The target is an acylphosphatase from the yeast Lipomyces, and the binder is a nanobody of 117 residues. All structures and changes in binding described here come from computation, not from experiment.

Target sequence: MDPLRRIAFEVQGRVQGVGFRRFVERKALSIGDMSGWVLNAKNGAVKGEAQGAADDLERLIEALKSGPFSSRVDKVDYNFIHVISSETGFVIRPGRW

Starting nanobody: QVQLQESGGGLVQAGGSLRLSCAASGSTITNYFMGWYRQAPGKQRELVAVINDGSINYADSVKGRFTISRDNAKNTVYLQMDSLRPEDTAVYYCNAVPMLKLSEEYWGQGTQVTVSS

Co-folded model of the target and the binder:
Amino acid sequence: MDPLRRIAFEVQGRVQGVGFRRFVERKALSIGDMSGWVLNAKNGAVKGEAQGAADDLERLIEALKSGPFSSRVDKVDYNFIHVISSETGFVIRPGRW
Amino acid sequence: QVQLQESGGGLVQAGGSLRLSCAASGSTITNYFMGWYRQAPGKQRELVAVINDGSINYADSVKGRFTISRDNAKNTVYLQMDSLRPEDTAVYYCNAVPMLKLSEEYWGQGTQVTVSS
């Protein structure tokens, strides 16, 4: 059985202004049964949280390492965080200042 | 396959401290998310802390009181628990999840921590 997990992630590189958040949203929706959010962080990174089956999260993490065509991904950091029991959907959030 | 053995549990008064150790064998801990989970009687097992090369994460209920660390040379992960409260009473489990296979996980046998008021 593929366990339900939640990660916090941060993607560094030339990752803002290149369609990265929409790329992540599309990938999460394409995988299915995934919830969370993504935003542009003040430090130039793209950050977010994703929850889903462990194998599905692996697919999302590989997509984060690649990024959309016009990006350059330098680093992807992620770690486990608490699973949320009532979250649905994957959304782009407003950036943090 | 990694094998995990916890130690350091015991009985302590509220406000006291304990240090848990998780000795790993069979594989290097640098290939894993290493973590501590706990299970109180009648409750589900919950995340306490997780460490990897790039980050540390804590449950909100233990932030500022517990510290996870690792010693790669000893292949060991630690949980320093300070300002202990009766609600920290639980069996504490070491956990390892391979960075390259998040669907796998390995557990130790657990060590009991009891905090008396």

Residues are numbered sequentially along each chain, not by an antibody scheme. The starting nanobody lies along the target's Y78–F80 strand. Its CDR2 residues V50, N52, S55 and N57 hydrogen-bond to that strand, while F33 in CDR1 and L47 in the framework pack against it. CDR3 reaches target R5 on a neighbouring strand and E58 on a helix. Each mutant is compared with the baseline, the best design so far, which begins as this one.

## N57M and K101V

What happens when N57M in CDR2 is paired with K101V in CDR3? The mutant comes out far behind in the prediction. Binder N57 hydrogen-bonds to the backbone of target F80 and packs against I81, while binder K101 only grazes the acidic D55 and E58. Both replacements remove polar groups, but the mutant has no reliable pose, and their effects cannot be separated.

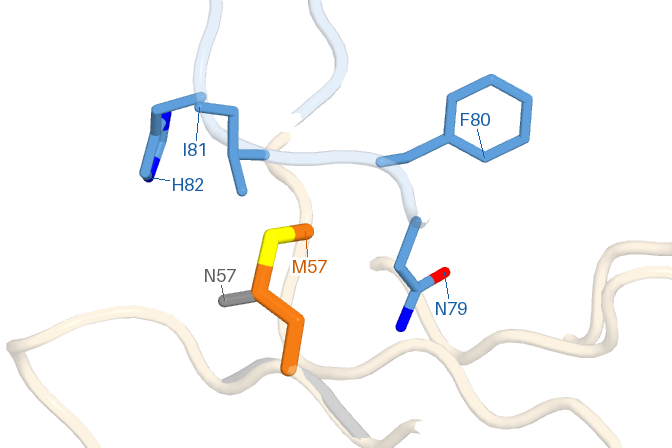
N57M laid onto the earlier design's pose near target N79, F80, I81 and H82, with the old side chain gray, the new one orange and target residues blue. These views use one predicted model apiece and draw its polar contacts as dashes; the discussion ignores those that don't recur across predictions.

## I56T and V97Y

How do I56T in CDR2 and V97Y in CDR3 fare together? The prediction puts them far behind, with no dependable pose. Binder I56 hardly meets target N79, whereas binder V97 rests against R5 and F80. Tyrosine may be too bulky for valine's place, though I56T could also be responsible.

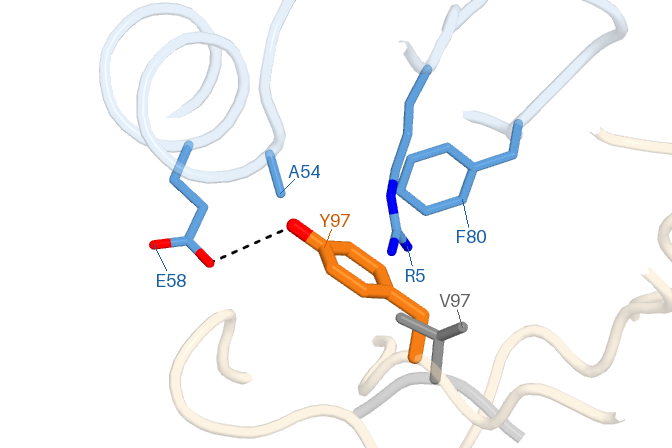
V97Y beside target R5, A54, E58 and F80.

## I56G and E104D

What follows from I56G with E104D in CDR3? This mutant falls far behind in the prediction and cannot be placed with confidence. The original residues only brush the target, I56 at N79 and E104 at R5, so lost contacts do not explain the result.

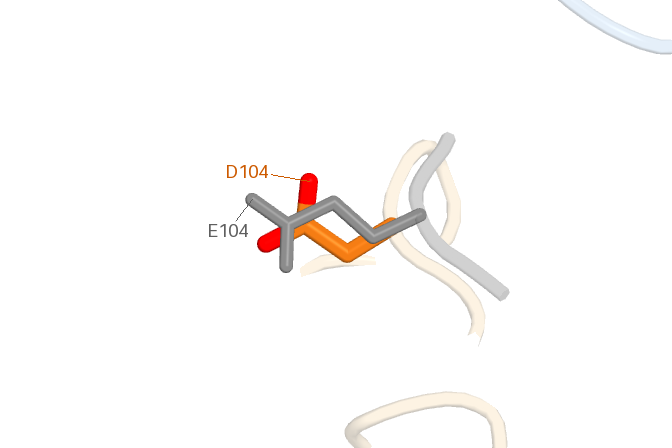
E104D, with no target residue close enough to be drawn.

## L102Q and S103I

Where do the adjacent CDR3 replacements L102Q and S103I leave the design? It is predicted to be far behind, without a trustworthy pose. Binder L102 packs on target E58 and has backbone hydrogen bonding with R5 and E58. Binder S103 skims target D2, P3, A54, D55 and E58. A polar group at 102 or hydrophobic bulk beside those acids could each be costly.

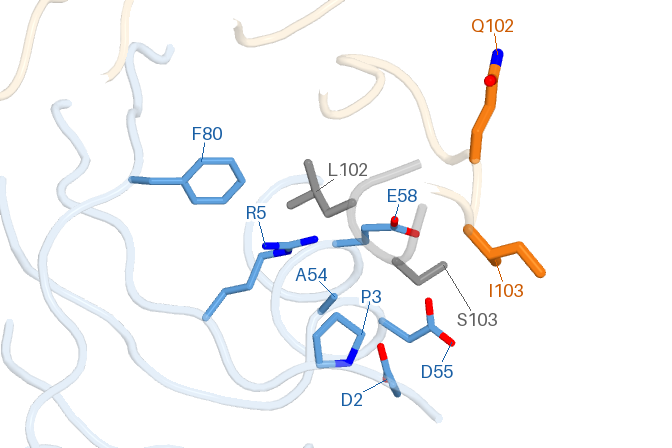
L102Q and S103I laid onto the earlier design's pose near target D2, P3, R5, A54, D55, E58 and F80.

## S103G

What does S103G do alone? It comes out far behind in the prediction, and no convincing pose emerges. The serine makes only glancing contact with the target's N-terminus and helix, so added flexibility in CDR3 is a likelier cause than lost packing.

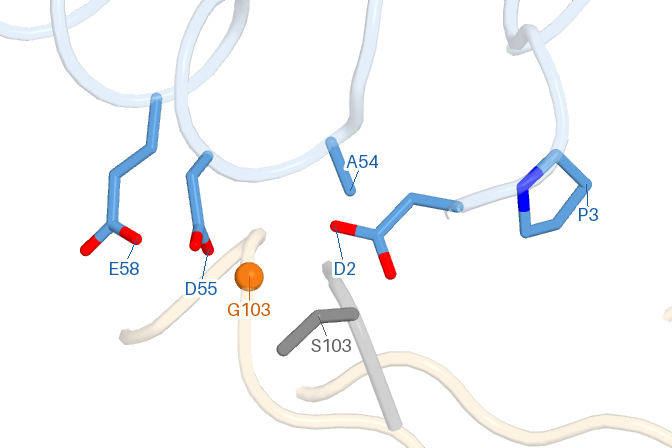
S103G near target D2, P3, A54, D55 and E58.

## I56E

How does the single CDR2 replacement I56E compare? In the prediction it lands far behind, with its position on the target unresolved. The isoleucine's faint contact with target N79 explains little. Since every mutant changing it has fared poorly, I56 may support the shape of CDR2 itself.

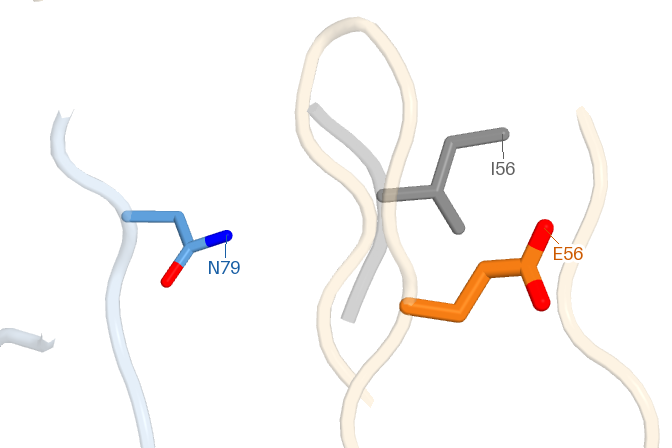
I56E beside target N79.

## N57S and S103N

What comes of combining N57S with S103N? The pair trails far behind in the prediction and yields no reliable pose. Serine shortens the binder side chain that meets target F80 and I81, while asparagine enlarges the one near D2 and D55. Both positions stay polar, so polarity alone is not enough here.

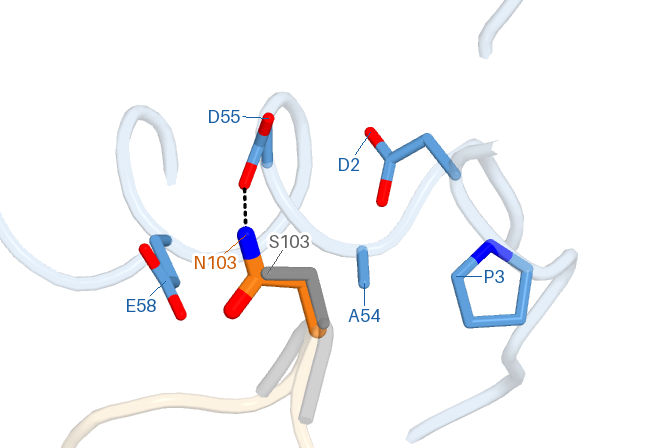
S103N near target D2, P3, A54, D55 and E58.

## F33Y and M99I

What is the effect of F33Y in CDR1 with M99I in CDR3? The predicted result is far behind the baseline, with no settled pose. Binder F33 lies against target Y78, N79 and F80, and binder M99 just reaches Y78. A new hydroxyl may fit badly against the strand, or the branched isoleucine may disturb CDR3.

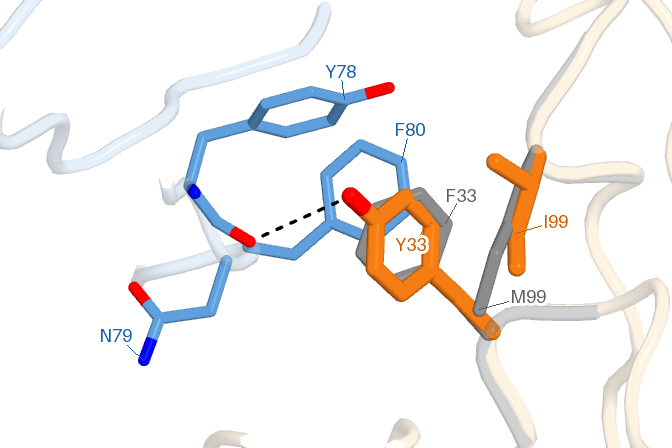
F33Y and M99I beside target Y78, N79 and F80.

## L102P

How does CDR3 respond to L102P? The mutant finishes far behind in the prediction and cannot be positioned reliably. Proline lacks a backbone NH and restricts the loop's shape, which probably disrupts the backbone hydrogen bonding that leucine has with target R5 and E58.

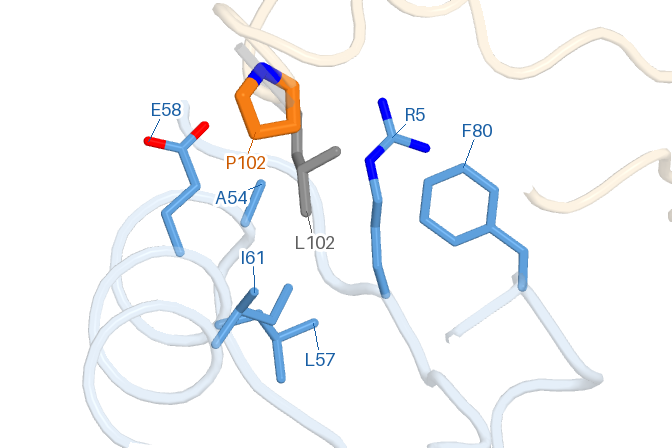
L102P laid onto the earlier design's pose near target R5, A54, L57, E58, I61 and F80.

## N52W

What does N52W do in CDR2? The prediction leaves it far behind, without a credible pose. Binder N52 hydrogen-bonds to the backbone of target Y78. A large indole is unlikely to reproduce the geometry of that small amide and may crowd the strand.

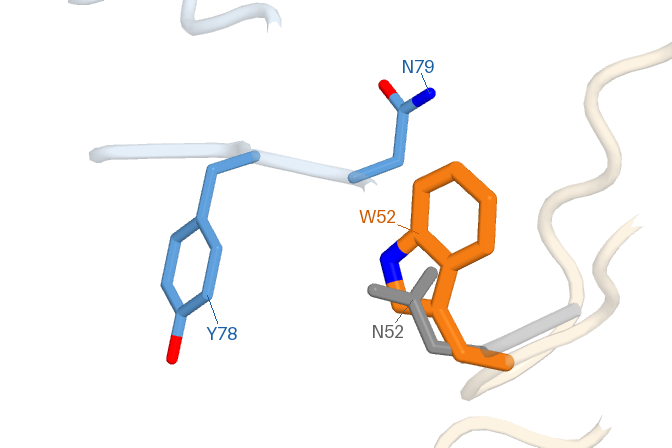
N52W beside target Y78 and N79.

## L102W

What does L102W do in CDR3? It comes out far ahead in the prediction and becomes the baseline. Tryptophan keeps the backbone hydrogen bonding with target R5 and E58. Where leucine packs only on E58, the indole also reaches target I7, L57, I61, Y78 and F80.

It appears to fill a hydrophobic pocket between helix and strands, which neither glutamine nor proline would do. That seems to outweigh the packing lost between binder F33 and target N79, and between binder V50 and target F80.

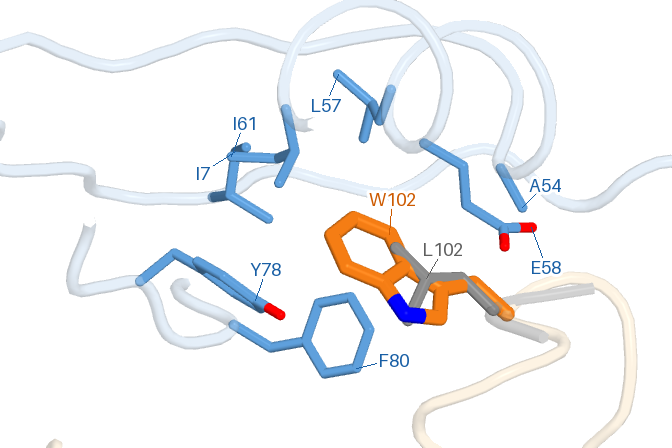
L102W among target I7, A54, L57, E58, I61, Y78 and F80.

## N57S and S103T

With W102 in place, how do N57S and S103T fare? They move plainly ahead in the prediction, and both join the baseline. Binder S57 keeps the hydrogen bond to the target's F80 backbone but gives up packing on I81, while binder L47 gains packing on F80. Binder T103 remains peripheral, now brushing target M1 instead of R5.

Neither replacement can be credited alone. N57S also appears in an earlier mutant that falls far behind, so its partner at 103 or the presence of W102 probably matters.

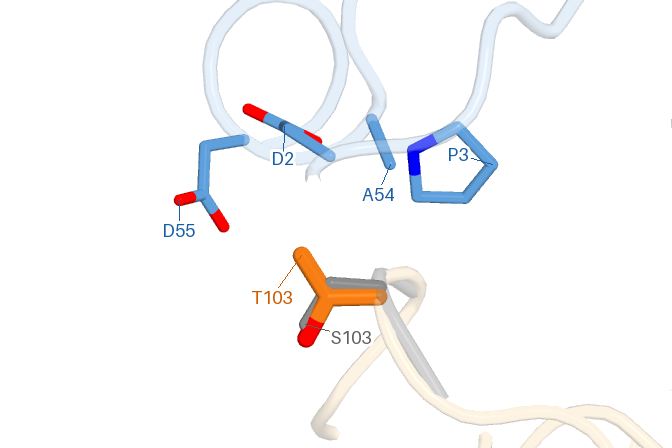
S103T near target D2, P3, A54 and D55.

## S57G

What happens when S57G is made in this baseline? The mutant drops far behind in the prediction, and its pose becomes uncertain. Glycine has no side chain to hydrogen-bond to the target's F80 backbone, as serine and asparagine can, and it may also loosen CDR2.

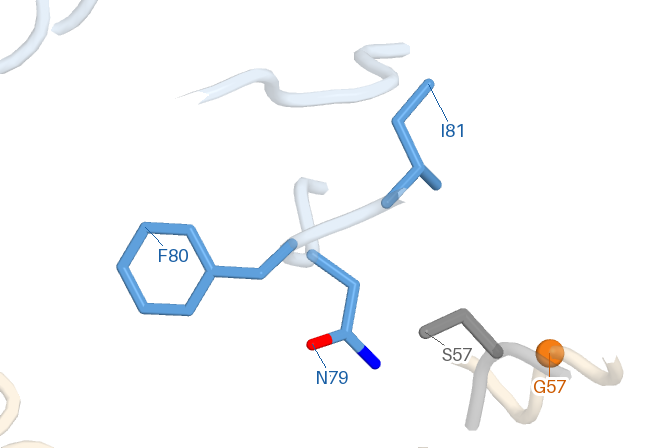
S57G beside target N79, F80 and I81.

## G54D and E105R

How do G54D in CDR2 and E105R in CDR3 compare with the baseline? Together they come out far behind in the prediction, with no dependable pose. Binder E105 forms a salt bridge with target R5, which arginine would turn into repulsion. Binder G54 lies just within reach of target D77, so aspartate also brings like charges together. Either could account for the result.

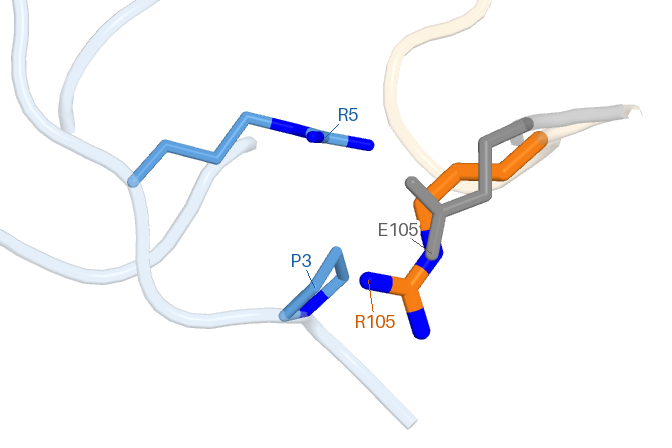
E105R laid onto the earlier design's pose near target P3 and R5.

## S57N and T103N

Where does S57N with T103N place the design? It is plainly behind in the prediction. Binder N57 keeps the hydrogen bond to target F80 and regains packing on I81, while N103 touches the target only lightly. Binder L47 loses its packing on F80, and binder S55 trades backbone for side-chain hydrogen bonding with target N79. These shifts suggest a less favorable fit along the strand, without showing which replacement causes it.

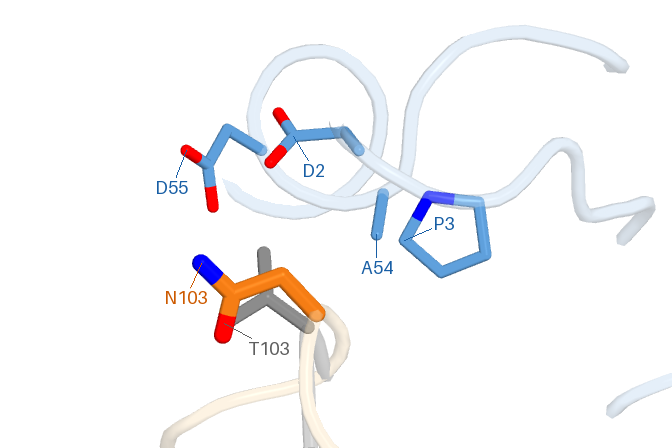
T103N near target D2, P3, A54 and D55.

## G54R

What does G54R do by itself in CDR2? It comes out about level in the prediction, so the baseline stays. Where glycine scarcely reaches target D77, arginine packs against it and forms a salt bridge. However, it also approaches the positive target K75, and binder S55 loses packing on N79. The gains and costs seem to cancel.

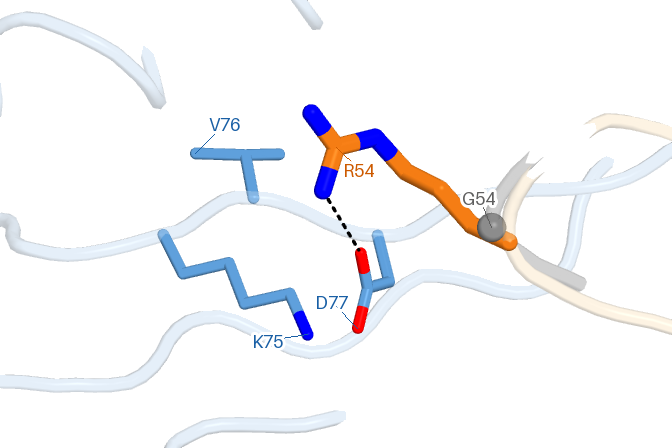
G54R near target K75, V76 and D77.

## N52Y and E104V

What results from N52Y in CDR2 with E104V in CDR3? The prediction places this mutant far behind. Binder Y52 packs on target Y78 but loses asparagine's hydrogen bond to its backbone. Binder V104, like the glutamate, only grazes target R5. Elsewhere, binder S55 gains a hydrogen bond to N79 and L47 loses packing on F80. Together with N52W, this suggests that position 52 needs its small polar side chain, although E104V may contribute.

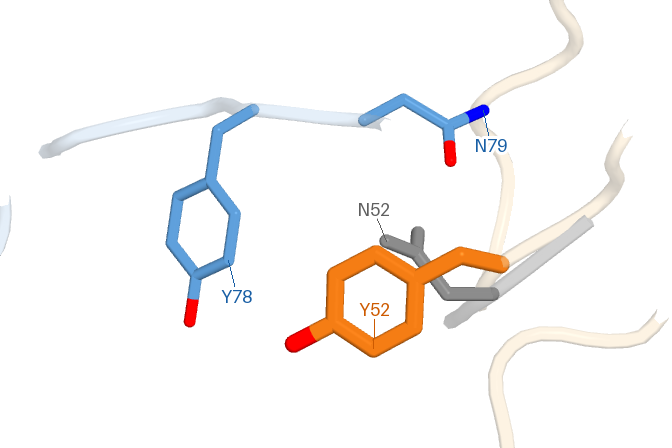
N52Y beside target Y78 and N79.

## The resulting design

The best design carries N57S, L102W and S103T. It comes out far ahead of the start in the prediction, with a confidently modelled interface.

Final nanobody: QVQLQESGGGLVQAGGSLRLSCAASGSTITNYFMGWYRQAPGKQRELVAVINDGSISYADSVKGRFTISRDNAKNTVYLQMDSLRPEDTAVYYCNAVPMLKWTEEYWGQGTQVTVSS

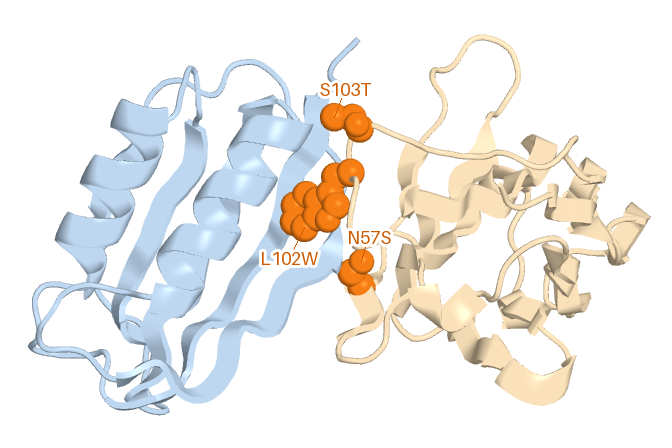
The whole final complex, with the target pale blue, the binder pale orange and the side chains that differ from the start as orange spheres.

## What this target wants

The predictions favor, above all, a large aromatic side chain at binder position 102. Tryptophan there fills the space among target I7, L57, I61, Y78 and F80 while its backbone bonds with R5 and E58. Along the target's Y78–F80 strand, they favor small polar side chains at N52 and S57, alongside hydrogen bonding from V50 and S55 and hydrophobic packing from F33, L47 and V97. The acidic E105 complements target R5, and threonine at 103 is favored in combination with S57.

They disfavor proline at binder position 102, aromatic bulk at 52, glycine at 57 or 103, and glutamate in place of I56. Placing like charges against target R5 or D77 also looks unfavorable, though those replacements are only tried together. Light contact does not make a position free to change, and a new salt bridge beside target K75 brings no clear predicted gain.